Researcher: An arginine on one strand of the target stands out, with acidic antibody side chains gathered around it. The target is the HTH TFE/IIEalpha-type domain of transcription factor E from Staphylothermus marinus.

Target sequence: MYGEKAKKVLLHIIRSGGIVAEETLGKDIGMKSNEARKILQQLADEAILRYKTGRVGDKTLHLWILNIDQIE

Starting antibody Fv: VH: QVQLQQSGPRLVRPSQTLSLTCAISGDSSSNSFSILSWIRQSPSRGLEWLGRTASRNIPINDYAVSVKSRITVNPDTSRNQFTLQLNSVTPEDTALYYCARGDGEDTDDLDVFDYWGQGTLVTVSS VL: QSALTQPASVSGSPGQSITISCTGTSSDVKSLDYVSWYQQHPDKAPKVLLYEVSKRASGVSSRFSGSKSGNTASLTISGLQAEDQADYHCSSEGRGNTIVFGGGTKLTVL

Co-folded model of the target and the binder:
């Protein structure tokens, strides 16, 4: 169910210190990249996550960050 | 407010391993993303970037060619810390060592160092 | 020595404008597209002034401006003040996903 997958993504982010790179999330939790991205966007639409990019060297990271105030 | 607090020895013998720790505290210590660099400064070479690494699930690990064979930077996410190890030091490794990070609030460029530790002067001498 | 070349020292009087250069003379320099400038007062850690050549960091006076032309980036300080007396460092992209710094410039305000 969609709620089960969103819970799996959220728990992984919490266990990862509250931040994940989109680039590795699907592989880390065994989920297809398109499906993981939809769930990340849903969680961000609900203000559970926030999104930013980060340039580091030749790379651009797509970062999804847990909003601490929203998980109460 | 983000603070970087450094610790480690001030004197290291030649051929030993230099070990320094950078602890991150303040607002970013509550699960914020981190990429941390080590930078050293000496009168003869000025500022010298040594390397960077990211918190656990981010595949970033880059080192300056001059130290690549001797350096390791390890994150410790359970302690919100990063540790620098520089092996086989010589007197030419004597320098003021900084940890530094970009936070990206004003820019999405994480190679812009907004936060710096207080610095640790390390002398390599017999 | 340093991958980016800066003059060792520059001086000026209060109210004047000065320019500090940063030249990509070494093959270790990948580009000057992401030049940053740092100010460092004695016994203090560096503080970022400019990034991406010309963008000012938060809280930095508009007296600080940056530009580049060819393989040289420049920091200009207008309306020079006594508190501008410090060391100035440029940084940019190095090859192999590295960061390179200049050797630093000591600015003296006379």
């Amino acid at each position: 169910m969609y709620g089960e997958k969103a819970k799996k993504v959220l728990l992984h982010i919490i266990r990862s210190g509250g931040i994940v790179a989109e680039e590795t999330l699907g592989k880390d939790i065994g989920m297809k990249s398109n499906e993981a991205r939809k769930i990340l966007q849903q969680l961000a639409d609900e203000a559970i996550l926030r999104y930013k990019t980060g340039r580091v060297g030749d790379k651009t990271l797509h970062l999804w960050i847990l909003n601490i105030d929203q998980i109460e | 407010q983000v603070q970087l607090q450094q610790s480690g020895p001030r004197l290291v013998r030649p051929s030993q391993t230099l070990s320094l720790t950078c602890a991150i505290s303040g607002d970013s210590s509550s699960n914020s993303f981190s990429i941390l660099s080590w930078i050293r400064q000496s009168p003869s070479r000025g500022l010298e970037w040594l390397g960077r690494t990211a918190s656990r699930n981010i595949p970033i690990n880059d080192y300056a060619v001059s130290v690549k064979s001797r350096i390791t930077v390890n994150p410790d996410t359970s302690r919100n810390q990063f540790t620098l190890q520089l092996n086989s030091v010589t007197p030419e490794d004597t320098a003021l060592y900084y940890c530094a990070r970009g936070d990206g609030e004003d820019t999405d460029d994480l190679d812009v160092f907004d936060y710096w530790g207080q610095g640790t002067l390390v002398t390599v001498s017999s | 020595q340093s991958a980016l070349t800066q003059p060792a020292s520059v001086s000026g009087s209060p109210g004047q404008s000065i320019t500090i250069s940063c030249t990509g003379t070494s093959s270790d320099v990948k580009s000057l597209d992401y030049v940053s400038w740092y100010q460092q007062h004695p016994d203090k850690a560096p503080k970022v002034l400019l990034y991406e050549v010309s963008k000012r960091a938060s809280g930095v006076s508009s007296r600080f401006s940056g530009s580049k032309s060819g393989n040289t980036a420049s920091l200009t300080i207008s309306g020079l003040q006594a508190e501008d007396q410090a060391d100035y460092h440029c940084s940019s992209e190095g090859r192999g996903n590295t960061i390179v710094f200049g050797g630093g410039t000591k600015l003296t305000v006379l």

HC and LC mark the heavy and light chains, each numbered sequentially; residues without a chain label belong to the target. How does the starting design sit?

Modeller: Every structure and outcome here is computed, not measured. That arginine, R55, forms salt bridges with HC D109, HC D111 and LC E93, while its backbone pairs with those of HC D108 and HC L110. HC F33 lies against a hydrophobic patch of I19, L61 and L63.

Researcher: What does the replacement LC E93R do?

Modeller: It is computed to be neutral, so the starting design stays. The glutamate attracts R55 but sits near acidic D58. Arginine instead puts a positive charge beside R55 and hydrogen-bonds to the G57 backbone. Heavy-chain salt bridges rearrange, and gains may offset losses.

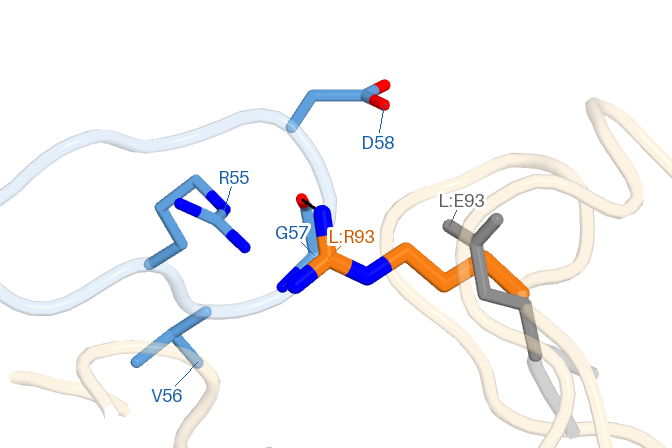
LC E93R beside R55, G57 and D58, with the old side chain gray, the new one orange and target residues blue. The close-ups each come from a single predicted structure, whose polar contacts are dashed; the discussion ignores those that don't recur across predictions.

Researcher: And HC N31T + HC G104L + HC D114H + LC D33N?

Modeller: This variant is expected to help and becomes the current lead. HC T31 rests against I68, which the asparagine only grazed. HC L104 contacts K52 and L63 and makes a backbone hydrogen bond to K52, where glycine hardly reached. The other replacements make no lasting contact. Added nonpolar contact is a plausible cause, but no replacement can take sole credit.

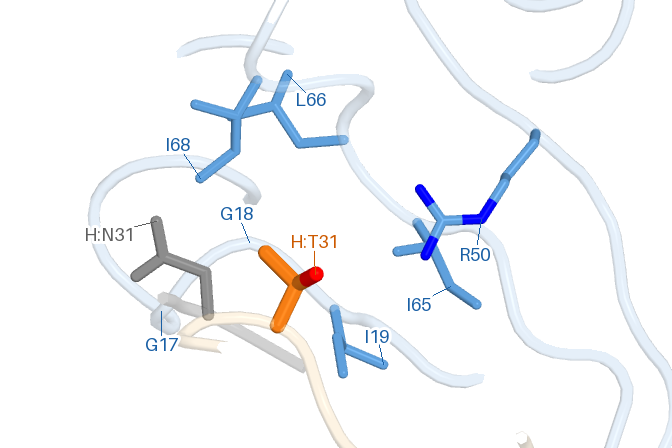
HC N31T near G17, G18 and I68.

Researcher: What about reverting with HC T31N?

Modeller: No real change is expected, and threonine stays. Asparagine trades I68 for contact with I65 and a hydrogen bond to the L66 backbone. This suggests the preceding gain does not depend on threonine.

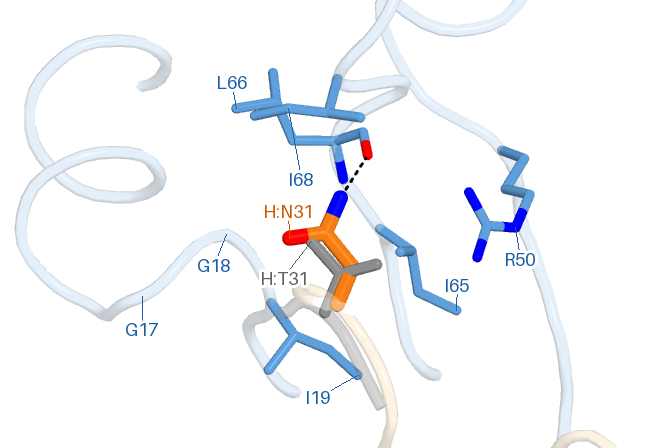
HC T31N beside I65, L66 and I68.

Researcher: How does HC T31L + HC S32R + HC R56N + HC D108E fare?

Modeller: It is computed to be neutral and is not kept. In the current lead, HC R56 touches I19 and hydrogen-bonds to the G17 backbone; asparagine bonds to the S16 backbone instead. HC L31 leaves I68 for a backbone bond with G17, which HC R32 only brushes. The longer HC E108 reaches T53.

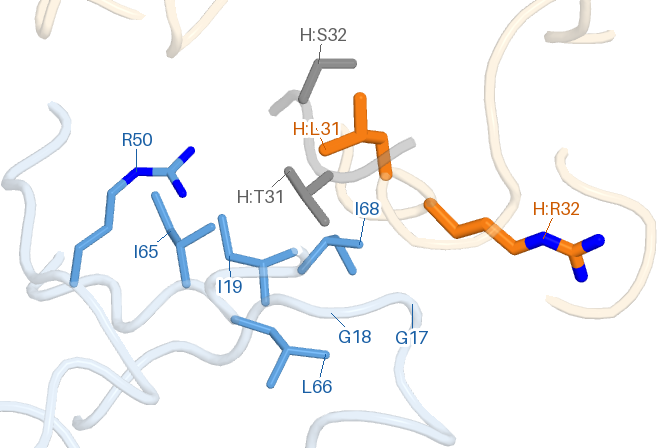
HC T31L + HC S32R near G17, I19 and I68.

Researcher: And HC T31A + HC D108E?

Modeller: The prediction is level again, so the current lead stands. HC A31 touches G18 and I19 in place of I68, and HC E108 adds a hydrogen bond to T53, without net benefit.

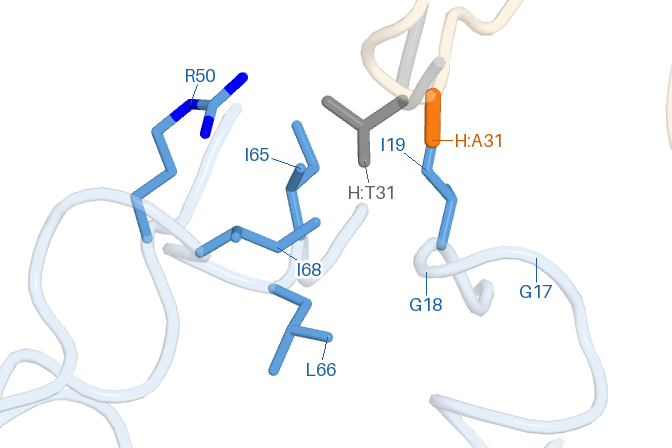
HC T31A beside G18, I19 and I68.

Researcher: What of HC T31N + LC E93D?

Modeller: It is expected neither to help nor to hurt, and is set aside. HC N31 contacts G18, I65, I68 and the L66 backbone. The shorter LC D93 gives up both the R55 salt bridge and the like-charge approach to D58, which may cancel.

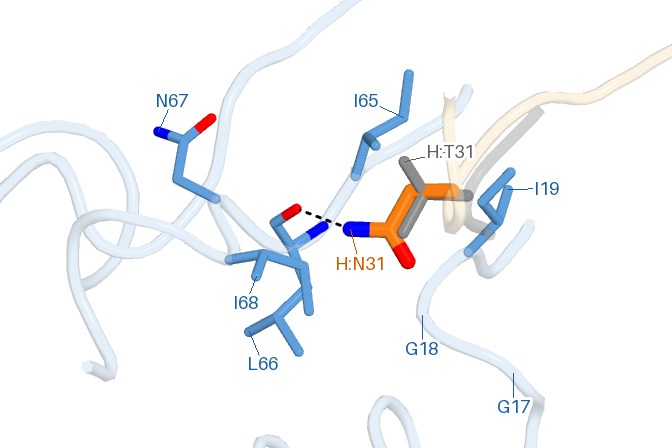
HC T31N among G18, I65, L66 and I68.

Researcher: How about HC L36W + HC D108E + LC N33D + LC E93Y?

Modeller: That is computed to be unfavorable. LC Y93 exchanges the R55 salt bridge for a bond to the G57 backbone, and HC E108 bonds to T53. Neither HC W36 nor LC D33 holds a target contact, but HC F33 loses L61 and L63, and HC I35 loses V56. The bulky tryptophan may disturb its loop, though its effect is not isolated.

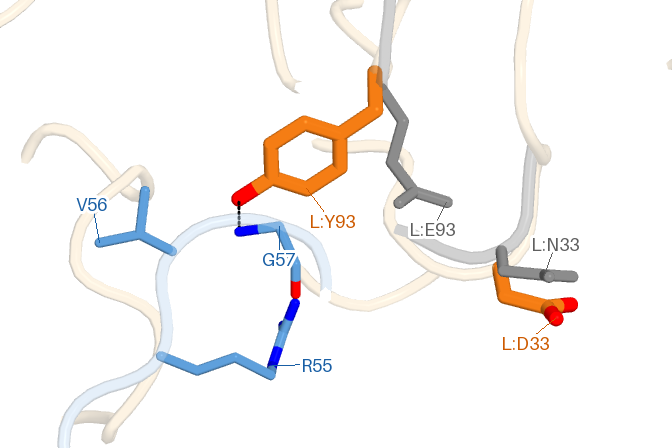
LC E93Y + LC N33D with R55, V56 and G57, the old binder laid onto the new pose.

Researcher: What does HC S55N do?

Modeller: It is computed to be favorable and joins the current lead. Neither serine nor asparagine steadily touches the target. HC I60 gains V56 while HC L104 loses L63, which does not clearly explain the improvement.

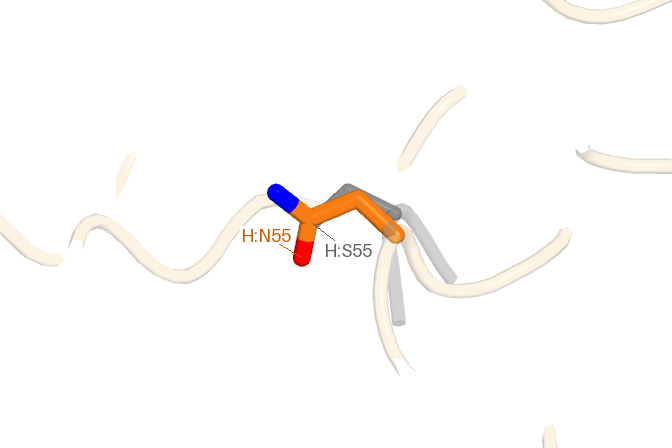
HC S55N, with no target residue close enough to draw.

Researcher: And HC L104Y + LC Y34R?

Modeller: This pair is expected to hurt. HC Y104 has a backbone bond to K52 in place of leucine's packing. LC R34 still lies against R55 and bonds to the G57 backbone, but brings like charges together. The pose shifts, and HC R56 leaves G17 and I19. Repulsion may contribute, though either replacement could be responsible.

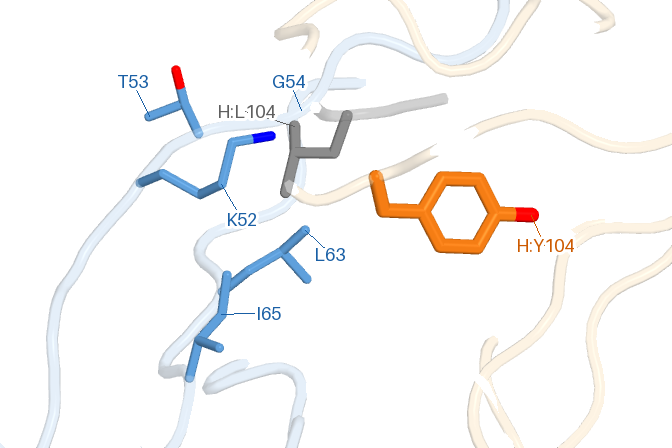
HC L104Y near K52, L63 and I65.

Researcher: What about HC T31N + HC S32R + HC R56F + HC D108E?

Modeller: The computed effect is unfavorable. HC F56 abandons G17 and I19 for L61, while HC N31 and HC R32 have no stable partner. HC E108 reaches T53, apparently without making up for those losses.

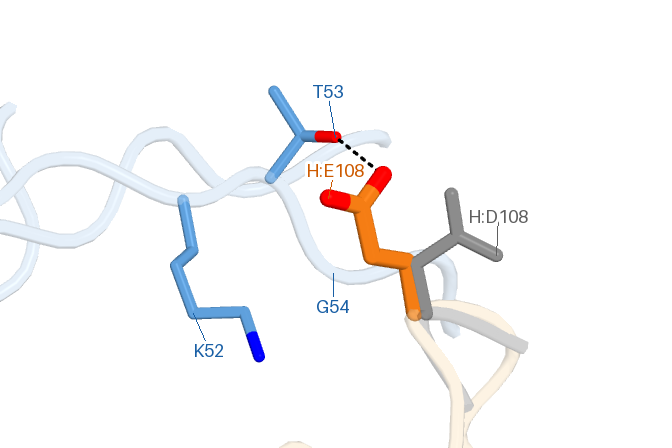
HC D108E beside K52, T53 and G54.

Researcher: How does HC L104F + HC D108E + HC V112A + LC K30G compare?

Modeller: It is expected to hurt. HC F104 spreads across I19, K52, L63 and I65, HC E108 leans on R55, and HC A112 stays off the target. However, LC G30 cannot form lysine's salt bridge with D58, and HC R56 loses its G17 bond. Those losses may outweigh the wider packing.

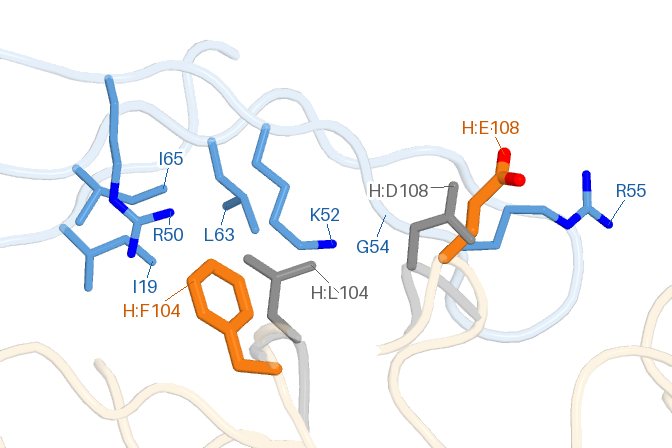
HC L104F + HC D108E with I19, K52, R55, L63 and I65.

Researcher: And HC R56F by itself?

Modeller: Alone, it is computed to be unfavorable. The ring touches G17 and I19 but cannot donate arginine's hydrogen bond to the G17 backbone. Since asparagine bonds to neighboring S16 in a neutral variant, this position seems to prefer a hydrogen-bonding side chain.

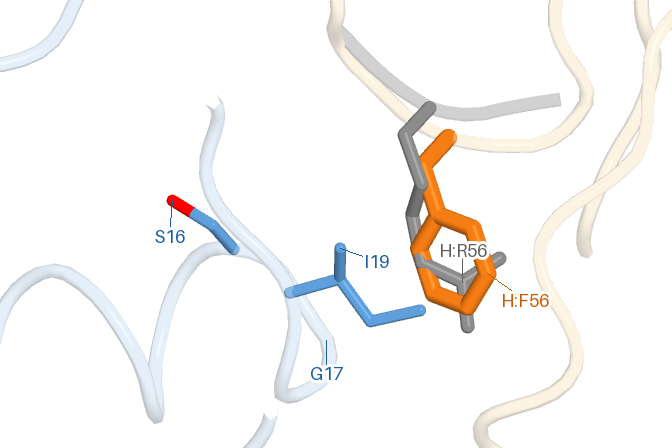
HC R56F beside S16, G17 and I19.

Researcher: What happens with HC T31E + HC D108L?

Modeller: Little difference is predicted, and neither is kept. HC E31 trades I68 for I65 and a salt bridge with R50. HC L108 retains the bond to R55, which runs between backbones and so needs no acidic side chain.

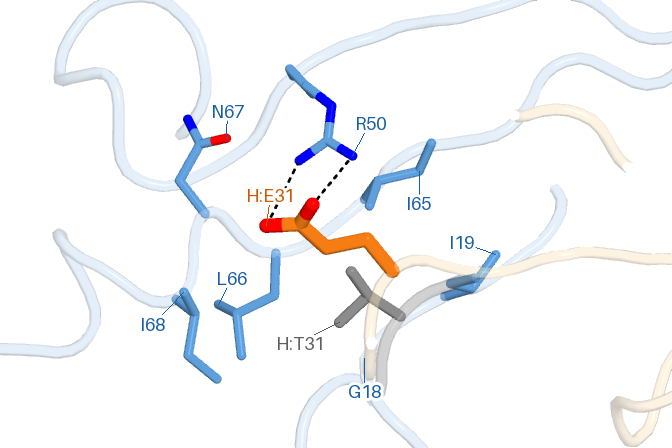
HC T31E near R50, I65 and I68.

Researcher: And HC F33E?

Modeller: That replacement is expected to hurt. Phenylalanine covers I19, L61 and L63, whereas glutamate merely skims S16, G17 and I19. The pose moves, and HC T31 and HC R56 lose their partners. A charged group probably suits this hydrophobic patch poorly.

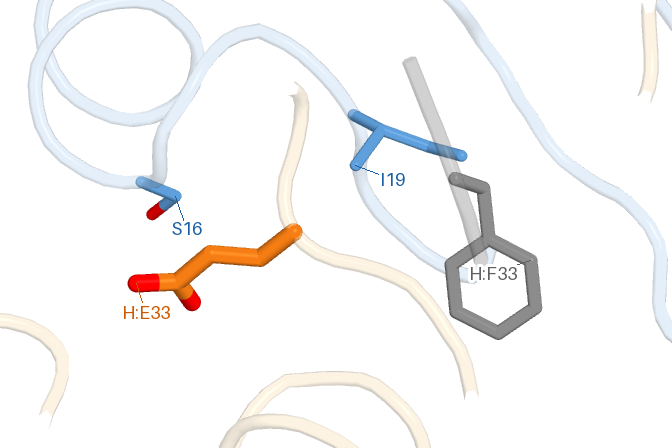
HC F33E near S16 and I19, the old binder laid onto the new pose.

Researcher: What of HC T31L + HC D108E + LC N33D + LC N97S?

Modeller: Together they are computed to be unfavorable. LC S97 adds a hydrogen bond to D58, HC E108 adds one to T53, and LC D33 has no steady partner. But HC L31 leaves I68, HC F33 loses I19, and HC R56 loses G17 and I19. Disruption around I19 may be the cost.

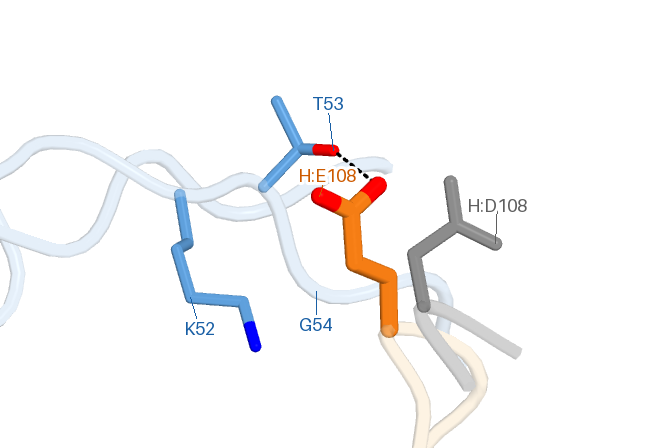
HC D108E alongside K52, T53 and G54.

Researcher: How about HC F33V + HC D111Y?

Modeller: This variant is expected to hurt severely. No reliable placement emerges, so its contacts are unknown. It removes both the ring covering the hydrophobic patch and an aspartate that engages R55 and the G57 backbone. Weakening both regions at once could explain the size of the drop.

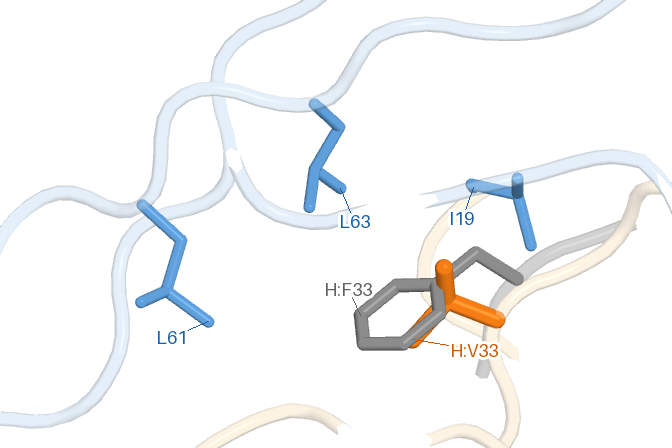
HC F33V with I19, L61 and L63.

Researcher: And HC S30Q + HC I58F + HC D108L + LC N97D?

Modeller: The combination is computed to be unfavorable. HC Q30 remains peripheral, HC L108 keeps its backbone bond, and HC F58 extends from A21 to V20 and L63. LC D97 gains a salt bridge with K59 but places negative charge beside D58, and HC I60 loses V56. The repulsion or the lost contact might be responsible.

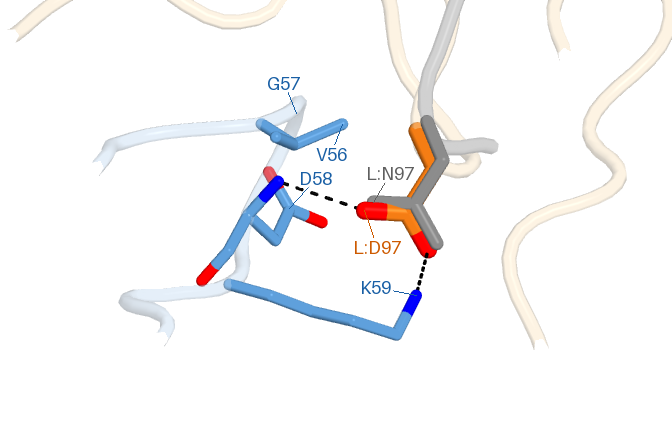
LC N97D beside G57, D58 and K59.

Researcher: What about HC T31L + HC D106E + HC D108E + LC E93D?

Modeller: It is expected to hurt. HC L31 loses I68, LC D93 loses R55, and HC R56 slips from G17 and I19 to the S16 backbone. HC E108 reaches T53, while HC E106 makes no lasting contact. All but HC D106E appear in neutral variants, so the combination may matter.

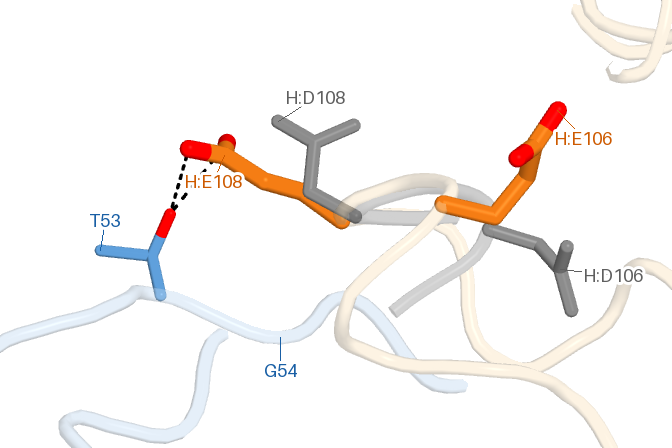
HC D108E + HC D106E with T53 and G54.

Researcher: And HC D106E + LC R95S?

Modeller: This pair is expected to help and enters the current lead. Neither position steadily contacts the target, before or after. Elsewhere, HC T31 gains a hydrogen bond to R50, and HC D111 settles against R55. The effect seems indirect and cannot be assigned to either replacement.

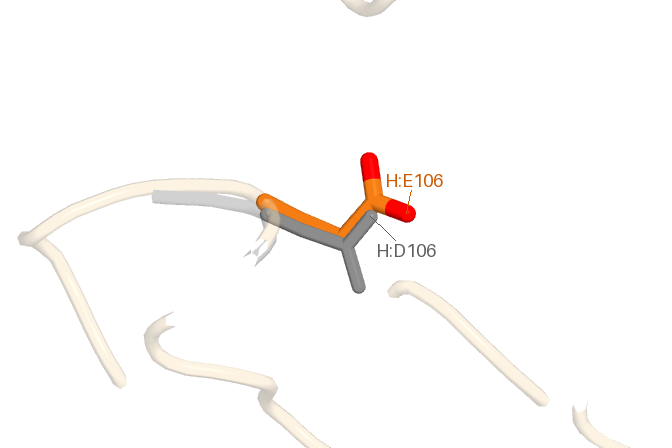
HC D106E, with no target residue near enough to show.

Researcher: Which design comes out best overall?

Modeller: The one carrying HC N31T + HC S55N + HC G104L + HC D106E + HC D114H + LC D33N + LC R95S. It is computed to be far more favorable than the start, with a confidently predicted interface.

Final design: VH: QVQLQQSGPRLVRPSQTLSLTCAISGDSSSTSFSILSWIRQSPSRGLEWLGRTANRNIPINDYAVSVKSRITVNPDTSRNQFTLQLNSVTPEDTALYYCARGDLEETDDLDVFHYWGQGTLVTVSS VL: QSALTQPASVSGSPGQSITISCTGTSSDVKSLNYVSWYQQHPDKAPKVLLYEVSKRASGVSSRFSGSKSGNTASLTISGLQAEDQADYHCSSEGSGNTIVFGGGTKLTVL

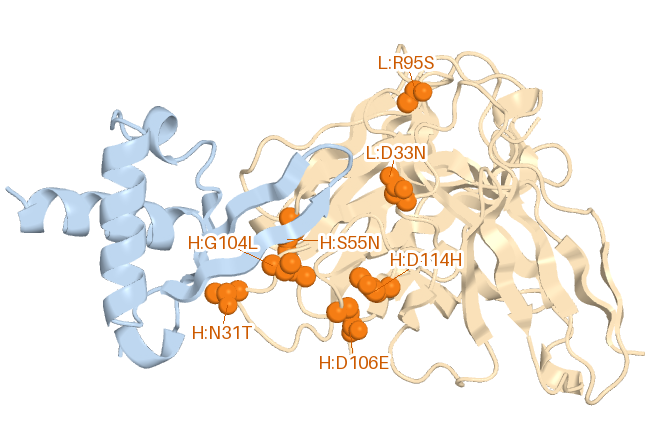
The whole final complex, with the target pale blue, the binder pale orange and side chains that differ from the start as orange spheres.

Researcher: What does this target want from a binder?

Modeller: Around R55, the predictions favor backbone pairing through HC D108 and HC L110, with acidic side chains at HC D109 and HC D111. LC Y34 lies against that arginine, and basic LC K30 pairs with D58. Across I19, L61 and L63, they favor a large hydrophobic side chain like HC F33, with a hydrogen-bond donor like HC R56 reaching the backbone around G17. Nonpolar HC I35, HC I58 and HC I60 cover V56, A21 and L61 between them, and HC L104 rests against K52.

HC positions 31 and 108 and LC position 93 tolerate quite different side chains, and positions without direct contact can still bring predicted gains. The predictions argue against an acid at HC position 33 and phenylalanine at HC position 56. Less certainly, because the evidence comes from combined replacements, they discourage removing HC D111 or LC K30, making LC position 34 basic, or making LC position 97 acidic.